# Redesigning a 76-residue minibinder against the rRNA methyltransferase RsmD

The target is RsmD from Bacteroidota, the enzyme that methylates one guanine of 16S ribosomal RNA; the chain used here may be only one domain of it.

Target sequence: MRIISGIHKGFRFPQKNMPHARPTTDRAKESLFNILDQKYYFEDIQVLDLYSGLGSMAFEFCSRGTTEITAVEWNAKSIGYIKEIISKLGVKMVLKQNKVLKYLKKSEDSYDIIFADPPYNAAQEIKELIDLLASGQYLKPGGVFILEHQTMASIQHPAIIEKREYGQSTFSFFKFEDKQ

Starting binder sequence: MVRLRIRKVSGDITTIDVPPEVGERAIELAREMQAARAAGDEARRRAVFRELRRLLRNAGGSLLEKPRSIEEIEPQ

The two are predicted to dock like this:
């Protein structure tokens, strides 16, 4: 597992003190970020990374130039791990130790891209997350929510505009209609 | 006001209404982005995009995705 591109390209996530987390494969991460790079300039977007785990997605955004990024994770070992890497790489990141749904319900912030990789066994929490994002003002106009989930999970929602499958993992892209 | 049609690299299309002078400048900047892309000048393409994004933001719009083209259309 490593940072694929940008100013920290080739950084390997240390295994020492690594929390138990399911990392996105380097192949899947590379494919996702190739899509994002075609659409956006990373320095111009505000990003929220939910269920950040090792911070793999958040650090990839940072390495590619994103400076306005928030990572949310509740697991204390994961938070400590991410803090060490923030310090080692000297990246700018807002790190929130909180449960994702609790954080969102109290947040008044909005973002251009929201990424989430919730635990695979959390079908009810995934449903609540999608409902909350659909009903709130968490995405700026034209923003996108990207959910990583098991390919075998039958996630269906009218706001899904695209799916990209990478073995056992799928990225589903959501665009919600703007509220008046 | 004039109405702009913004075609994104993704194929997505949005419209915004802006003052005529903003519309003229936005179309010019989008053409400069295309020329920079054709020349392989990504640094210039990025700089022009930042100017375009600032211009539209100041006029009450927003632009997140890279545009492929911008053109003026008839208001509905």
């Amino acid at each position: 597992m490593r940072i694929i591109s940008g100013i920290h390209k080739g950084f390997r996530f240390p295994q020492k003190n690594m929390p138990h987390a399911r990392p996105t494969t380097d192949r899947a991460k590379e494919s996702l970020f190739n899509i994002l790079d075609q659409k956006y300039y990373f320095e111009d977007i505000q990003v929220l990374d939910l269920y950040s785990g090792l911070g793999s997605m958040a650090f990839e955004f940072c390495s590619r130039g994103t400076t306005e990024i928030t990572a949310v994770e509740w697991n204390a070992k994961s938070i400590g791990y991410i803090k060490e890497i923030i310090s080692k790489l000297g990246v700018k990141m807002v790190l929130k130790q909180n449960k994702v749904l609790k954080y969102l319900k109290k947040s008044e912030d909005s973002y251009d891209i929201i990424f989430a990789d919730p635990p695979y066994n959390a079908a009810q929490e995934i449903k609540e997350l999608i409902d909350l994002l659909a009903s709130g003002q968490y995405l700026k106009p034209g923003g996108v929510f990207i959910l990583e989930h098991q390919t075998m999970a039958s996630i269906q929602h009218p706001a899904i505009i695209e799916k990209r499958e990478y073995g056992q993992s799928t990225f589903s892209f959501f665009k919600f209609e703007d509220k008046q | 006001m004039v109405r702009l049609r913004i075609r994104k690299v993704s194929g997505d299309i949005t419209t915004i209404d802006v003052p005529p002078e903003v519309g003229e400048r936005a179309i010019e900047l989008a053409r400069e982005m295309q020329a920079a892309r054709a020349a392989g000048d990504e640094a210039r393409r990025r700089a022009v995009f930042r100017e375009l994004r600032r211009l539209l933001r100041n006029a009450g719009g927003s632009l997140l995705e890279k545009p492929r083209s911008i053109e003026e259309i008839e208001p509905q």

The site centers on a stretch of the target running from D37 to I45, where the tyrosines Y40 and Y41 sit among charged residues: K39 on one side, E43 and D44 on the other. Loops carrying D112, P141, G142, G143 and K175 complete it. The starting binder met this surface mainly with its second helix and a later loop. On the helix, F49 packed on Y41, R46 paired with E43, and R50 and R53 reached D44. In the loop, L64 lay against Y40, I45 and D112, while E65 and K66 covered K39 and Y40. No binding was measured: the structures and the outcomes alike are computed, and each verdict rests on how a model scored the predicted interface.

1. The first design made the replacement L64W in the starting binder. L64, a loop residue, packed on the target's Y40, I45 and D112. The tryptophan design underperformed the parent in silico by a wide margin, so the starting binder remained the parent. W64 kept D112 and gained K140 and a hydrogen bond to the backbone of P141, but lost Y40 and I45. The likely reason is size: the bulky ring did not settle where leucine had been.

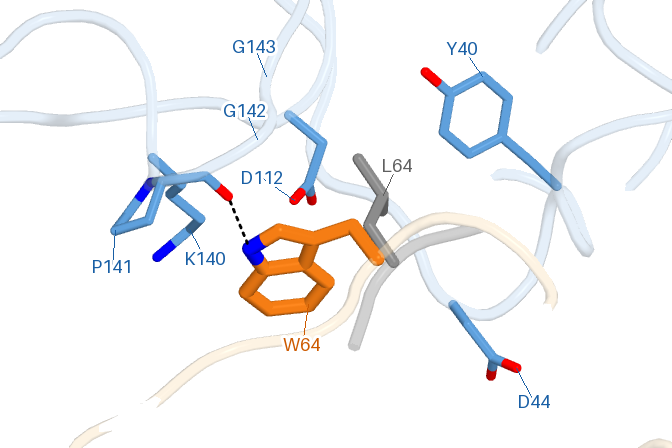
Close-up of L64W, with the old side chain in gray, the new one in orange and the target's Y40, D44, D112, K140, P141, G142 and G143 in blue. Dashes in these pictures mark polar contacts in a single prediction; the text counts only contacts that most of the models share.

2. The next design placed a smaller aromatic at the same position, L64F, again replacing a leucine that touched Y40, I45 and D112. Predicted affinity fell, and the parent was kept. F64 packed on D112 and K140 but no longer on Y40 or I45, and the neighboring E65 lost its packing on Y40, although V9 gained contact with K39. Phenylalanine is still larger than leucine, and it probably gave up nonpolar contact for a more charged neighborhood.

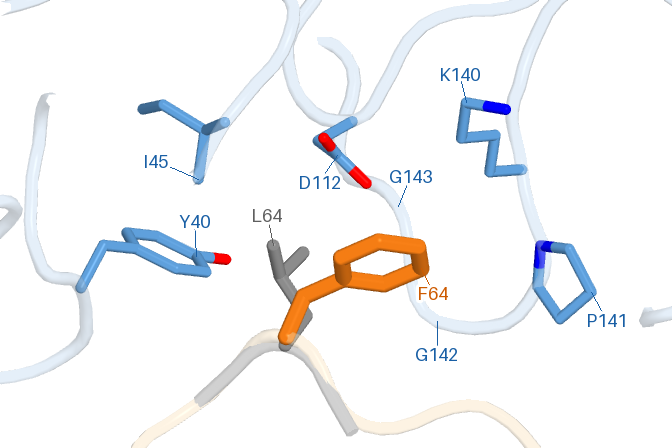
Close-up of L64F, drawn with target residues Y40, I45, D112, K140, P141, G142 and G143.

3. Attention moved to the second helix with R46M. R46 packed on Y41 and E43 and formed a salt bridge with E43. The methionine design underperformed its parent in silico and was set aside. M46 still packed on both target residues, but an uncharged side chain cannot form the salt bridge, and that loss is the probable cause.

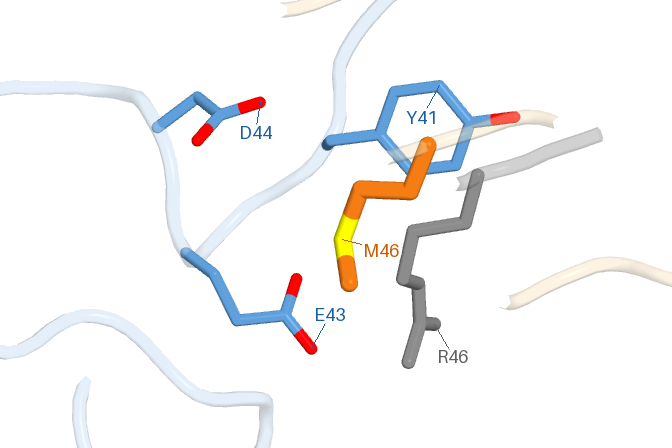
Close-up of R46M, drawn with target residues Y41, E43 and D44.

4. Two replacements came together here, S10A and R45Q. S10, in a loop, made only marginal contact with K39, and R45, on the second helix, merely grazed Y41. This design outperformed the parent in silico and became the new parent, carrying both changes forward. A10 now packed on K39, Q45 still only grazed Y41, and E42 lost its hydrogen bond to Y41. Alanine's nonpolar surface may suit the carbon chain of K39 better than serine did, but the pair was never split, so neither change can claim the gain.

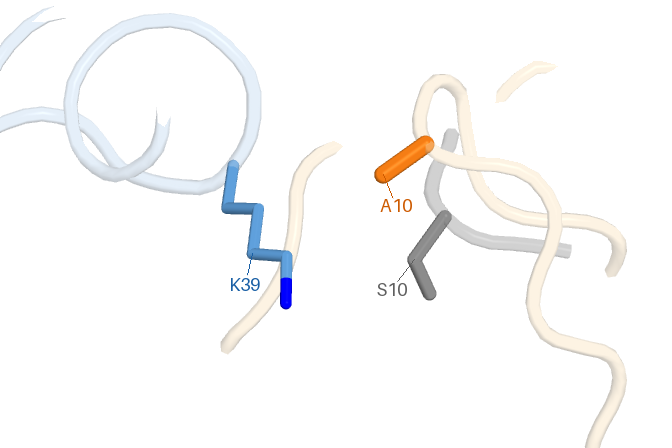
Close-up of S10A, drawn with target residue K39.

5. Position 10 was then changed again, with A10K. A10 had been packing on K39. Predicted affinity fell sharply, and the parent stood. K10 kept that packing and even gained a hydrogen bond to Q38, while Q45 gained one to Y41; S62 lost its contact with P141. The likeliest fault is charge, since the new lysine sits beside the target's own lysine, K39.

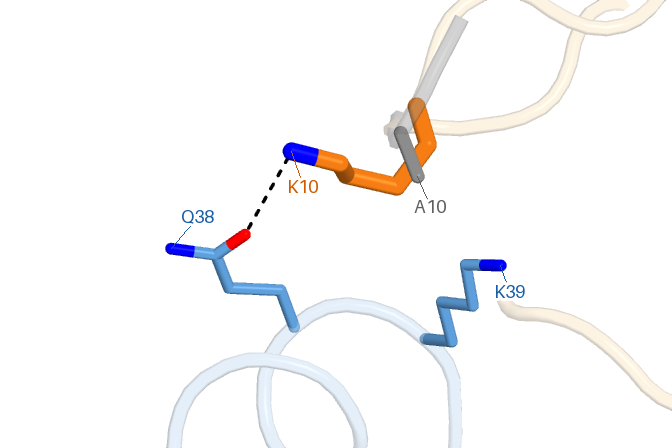
Close-up of A10K, drawn with target residues Q38 and K39.

6. A10R and L64K were tried together. In the parent, A10 packed on K39, and L64 packed on Y40, D112 and G142. The double replacement underperformed by a wide margin and was dropped. The model could not place this binder reliably, so there are no new contacts to read. Added positive charge near K39 and K140 may have contributed, but the two changes cannot be separated.

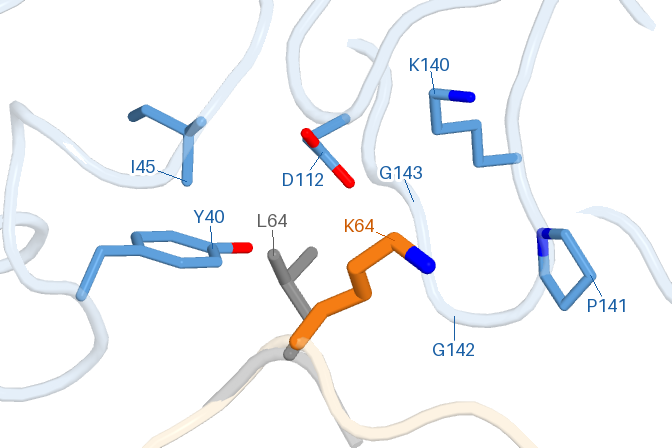
Close-up of L64K, drawn with target residues Y40, I45, D112, K140, P141, G142 and G143.

7. Another pair followed, F49Y and L64A. F49 packed on Y41, and L64 on Y40, D112 and G142. Predicted affinity fell, and the parent was retained. Y49 held Y41 and added D44, whereas A64 kept Y40 and D112 but lost G142; R57 also came near K140, a like charge. The smaller nonpolar surface of alanine is a plausible cost, though the pairing leaves the effect of F49Y unknown.

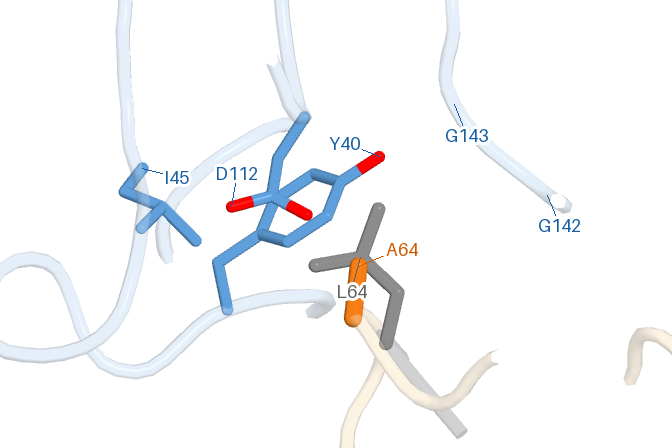
Close-up of L64A, drawn with target residues Y40, I45, D112, G142 and G143.

8. R50K exchanged one positive side chain for another. R50, on the second helix, formed salt bridges with E43 and D44 and packed on D44. The design came out level with its parent, which was kept. K50 only skimmed those acids, and S62 lost P141, but Q45 gained a hydrogen bond to Y41 and F49 gained packing on D44. These gains may have offset the losses.

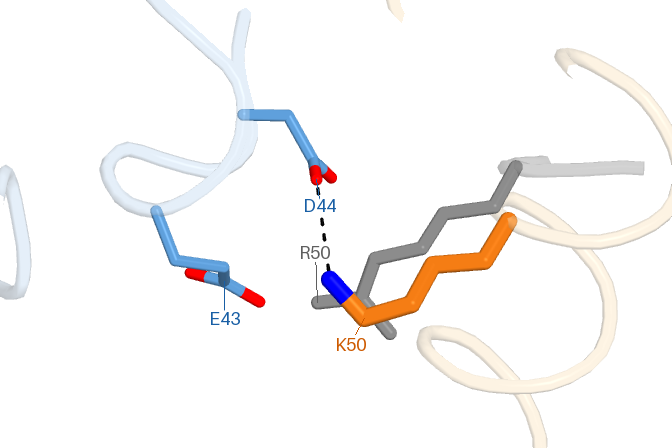
Close-up of R50K, drawn with target residues E43 and D44.

9. On the first helix, M33F replaced a methionine that packed on Y41. Predicted affinity was essentially unchanged, and the parent stayed in place. F33 packed on Y41 just as M33 had, and Q45 gained a hydrogen bond to the same tyrosine. One nonpolar side chain probably did much the same work as the other.

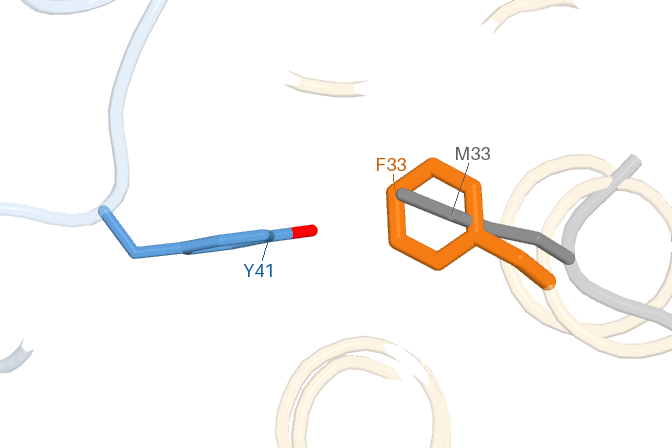
Close-up of M33F, drawn with target residue Y41.

10. The same methionine, still packing on Y41, was next replaced by histidine, M33H. This design outperformed the parent in silico, and H33 was carried forward. H33 formed a hydrogen bond to Y41, and Q45 both packed on that tyrosine and hydrogen-bonded to it. A polar ring can satisfy the tyrosine's hydroxyl group in a way that methionine and phenylalanine cannot, which probably explains the gain.

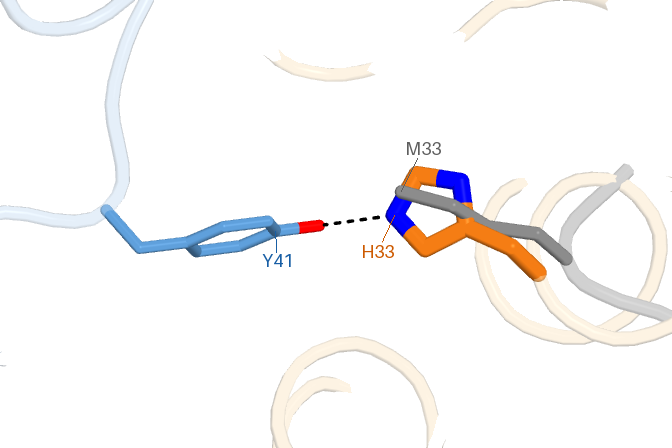
Close-up of M33H, drawn with target residue Y41.

11. L64F was then repeated in the new parent, where L64 packed on Y40 and D112. Predicted affinity dropped steeply, and the parent was unchanged. F64 kept both contacts and added K140 and P141, while S62 lost P141. The contacts do not account for so large a fall; a poor fit of the bigger ring is possible.

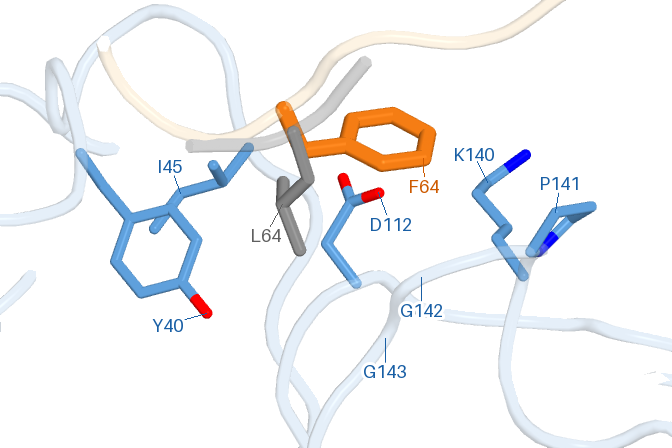
Close-up of L64F in the later parent, drawn with target residues Y40, I45, D112, K140, P141, G142 and G143.

12. G60P altered a loop residue that made only slight contact with the target's Q180. The proline design underperformed the parent, which was kept. P60 had no lasting contact with the target, and elsewhere R50 lost its salt bridge with E43 and S62 its packing on P141. Proline is far more rigid than glycine, so the loop may have shifted its neighbors.

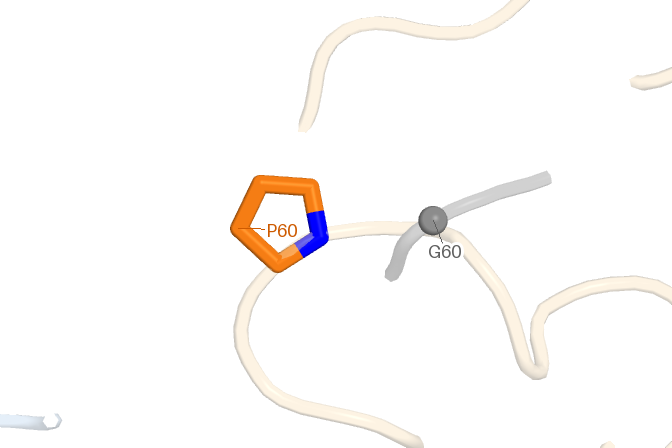
Close-up of G60P, with the old binder laid onto the new pose and no target residue close enough to be drawn.

13. H33V and R50K were combined. H33 hydrogen-bonded to Y41, and R50 formed salt bridges with E43 and D44 and packed on D44. Predicted affinity fell by a wide margin, and the parent remained. V33 scarcely met Y41, and K50 scarcely met D44. Valine's side chain cannot hydrogen-bond, which may be much of the loss, given that R50K alone had been neutral in an earlier parent; the combination leaves this unproven.

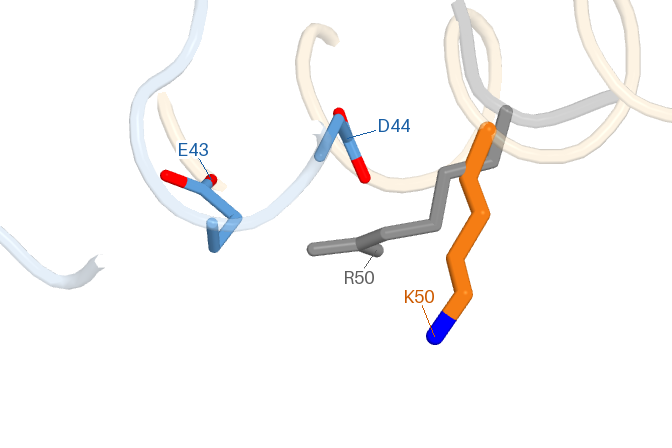
Close-up of R50K in the double replacement, drawn with target residues E43 and D44.

14. R53K was a second exchange of arginine for lysine on the second helix. R53 hydrogen-bonded to the backbone of D44 and formed a salt bridge with D112. This design outperformed its parent in silico and became the new parent. K53 packed on D44 and formed a salt bridge with it, giving up D112, while R50 lost its contacts with E43 and D44. Positive charge still faces acid, but the contacts alone do not explain why lysine did better.

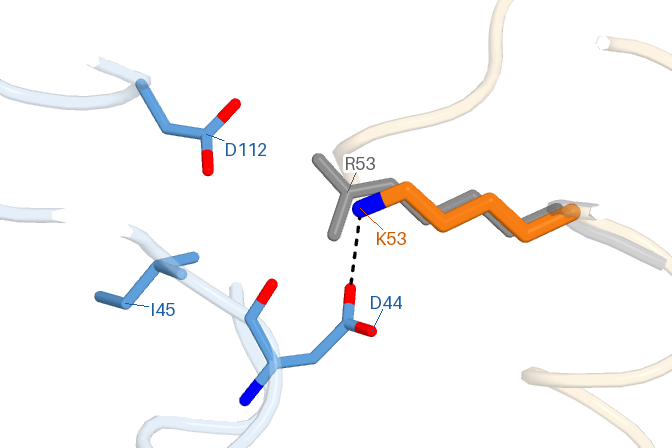
Close-up of R53K, drawn with target residues D44, I45 and D112.

15. L64H returned to the loop leucine, which packed on Y40 and D112. The histidine design underperformed, and the parent was kept. H64 hydrogen-bonded to D112 and packed on G142 but lost Y40, and F49 and K53 both lost their contacts with D44. A polar ring probably replaces leucine's nonpolar contact with Y40 poorly.

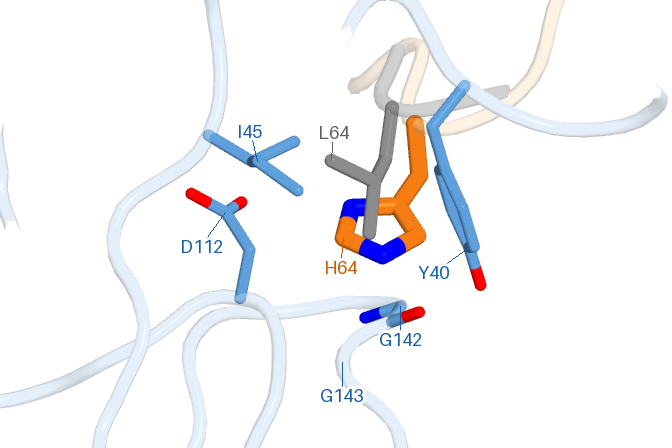
Close-up of L64H, drawn with target residues Y40, I45, D112, G142 and G143.

The best design overall was therefore the one that introduced R53K, which also carries S10A, R45Q and M33H. Its predicted affinity is far above that of the starting binder, and the model is confident of its interface.

Final binder sequence: MVRLRIRKVAGDITTIDVPPEVGERAIELAREHQAARAAGDEARQRAVFRELKRLLRNAGGSLLEKPRSIEEIEPQ

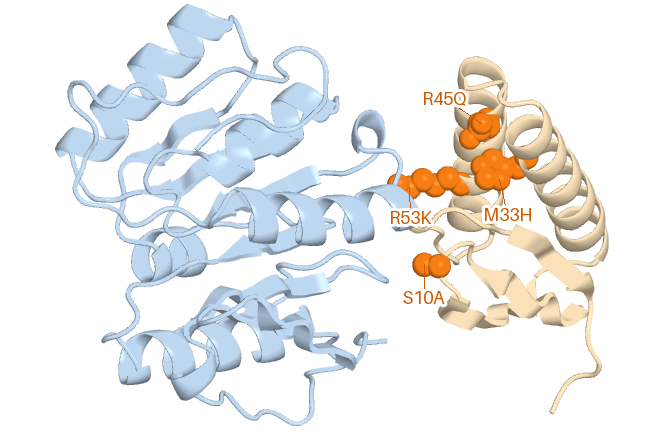
The whole final complex, with the target in pale blue, the binder in pale orange and the side chains that differ from the start shown as orange spheres.

The predictions favor a binder that surrounds Y41 and matches the charges around it. Position 33 does best with a side chain that can hydrogen-bond to Y41: histidine beat methionine, phenylalanine merely equaled methionine, and valine did badly, though only alongside R50K. F49 supplies nonpolar packing on Y41, and its one replacement was never tested alone. Facing E43 and D44, the second helix needs positive charge. R46 should stay charged, lysine is preferred at 53, and position 50 tolerated lysine in one parent.

Position 64 calls for leucine. Tryptophan, phenylalanine and histidine all lowered predicted affinity, as did alanine and lysine in paired designs, even where new contacts appeared. Beside K39, position 10 should be small and uncharged: lysine there was costly, while alanine's own benefit remains tied to R45Q. G60 is best left as glycine. E65 and K66, which cover K39 and Y40, were never varied, so keeping them is the cautious choice. Above all, avoid extra positive charge near K39, oversized rings at 64, and the loss of the charge pairing with E43.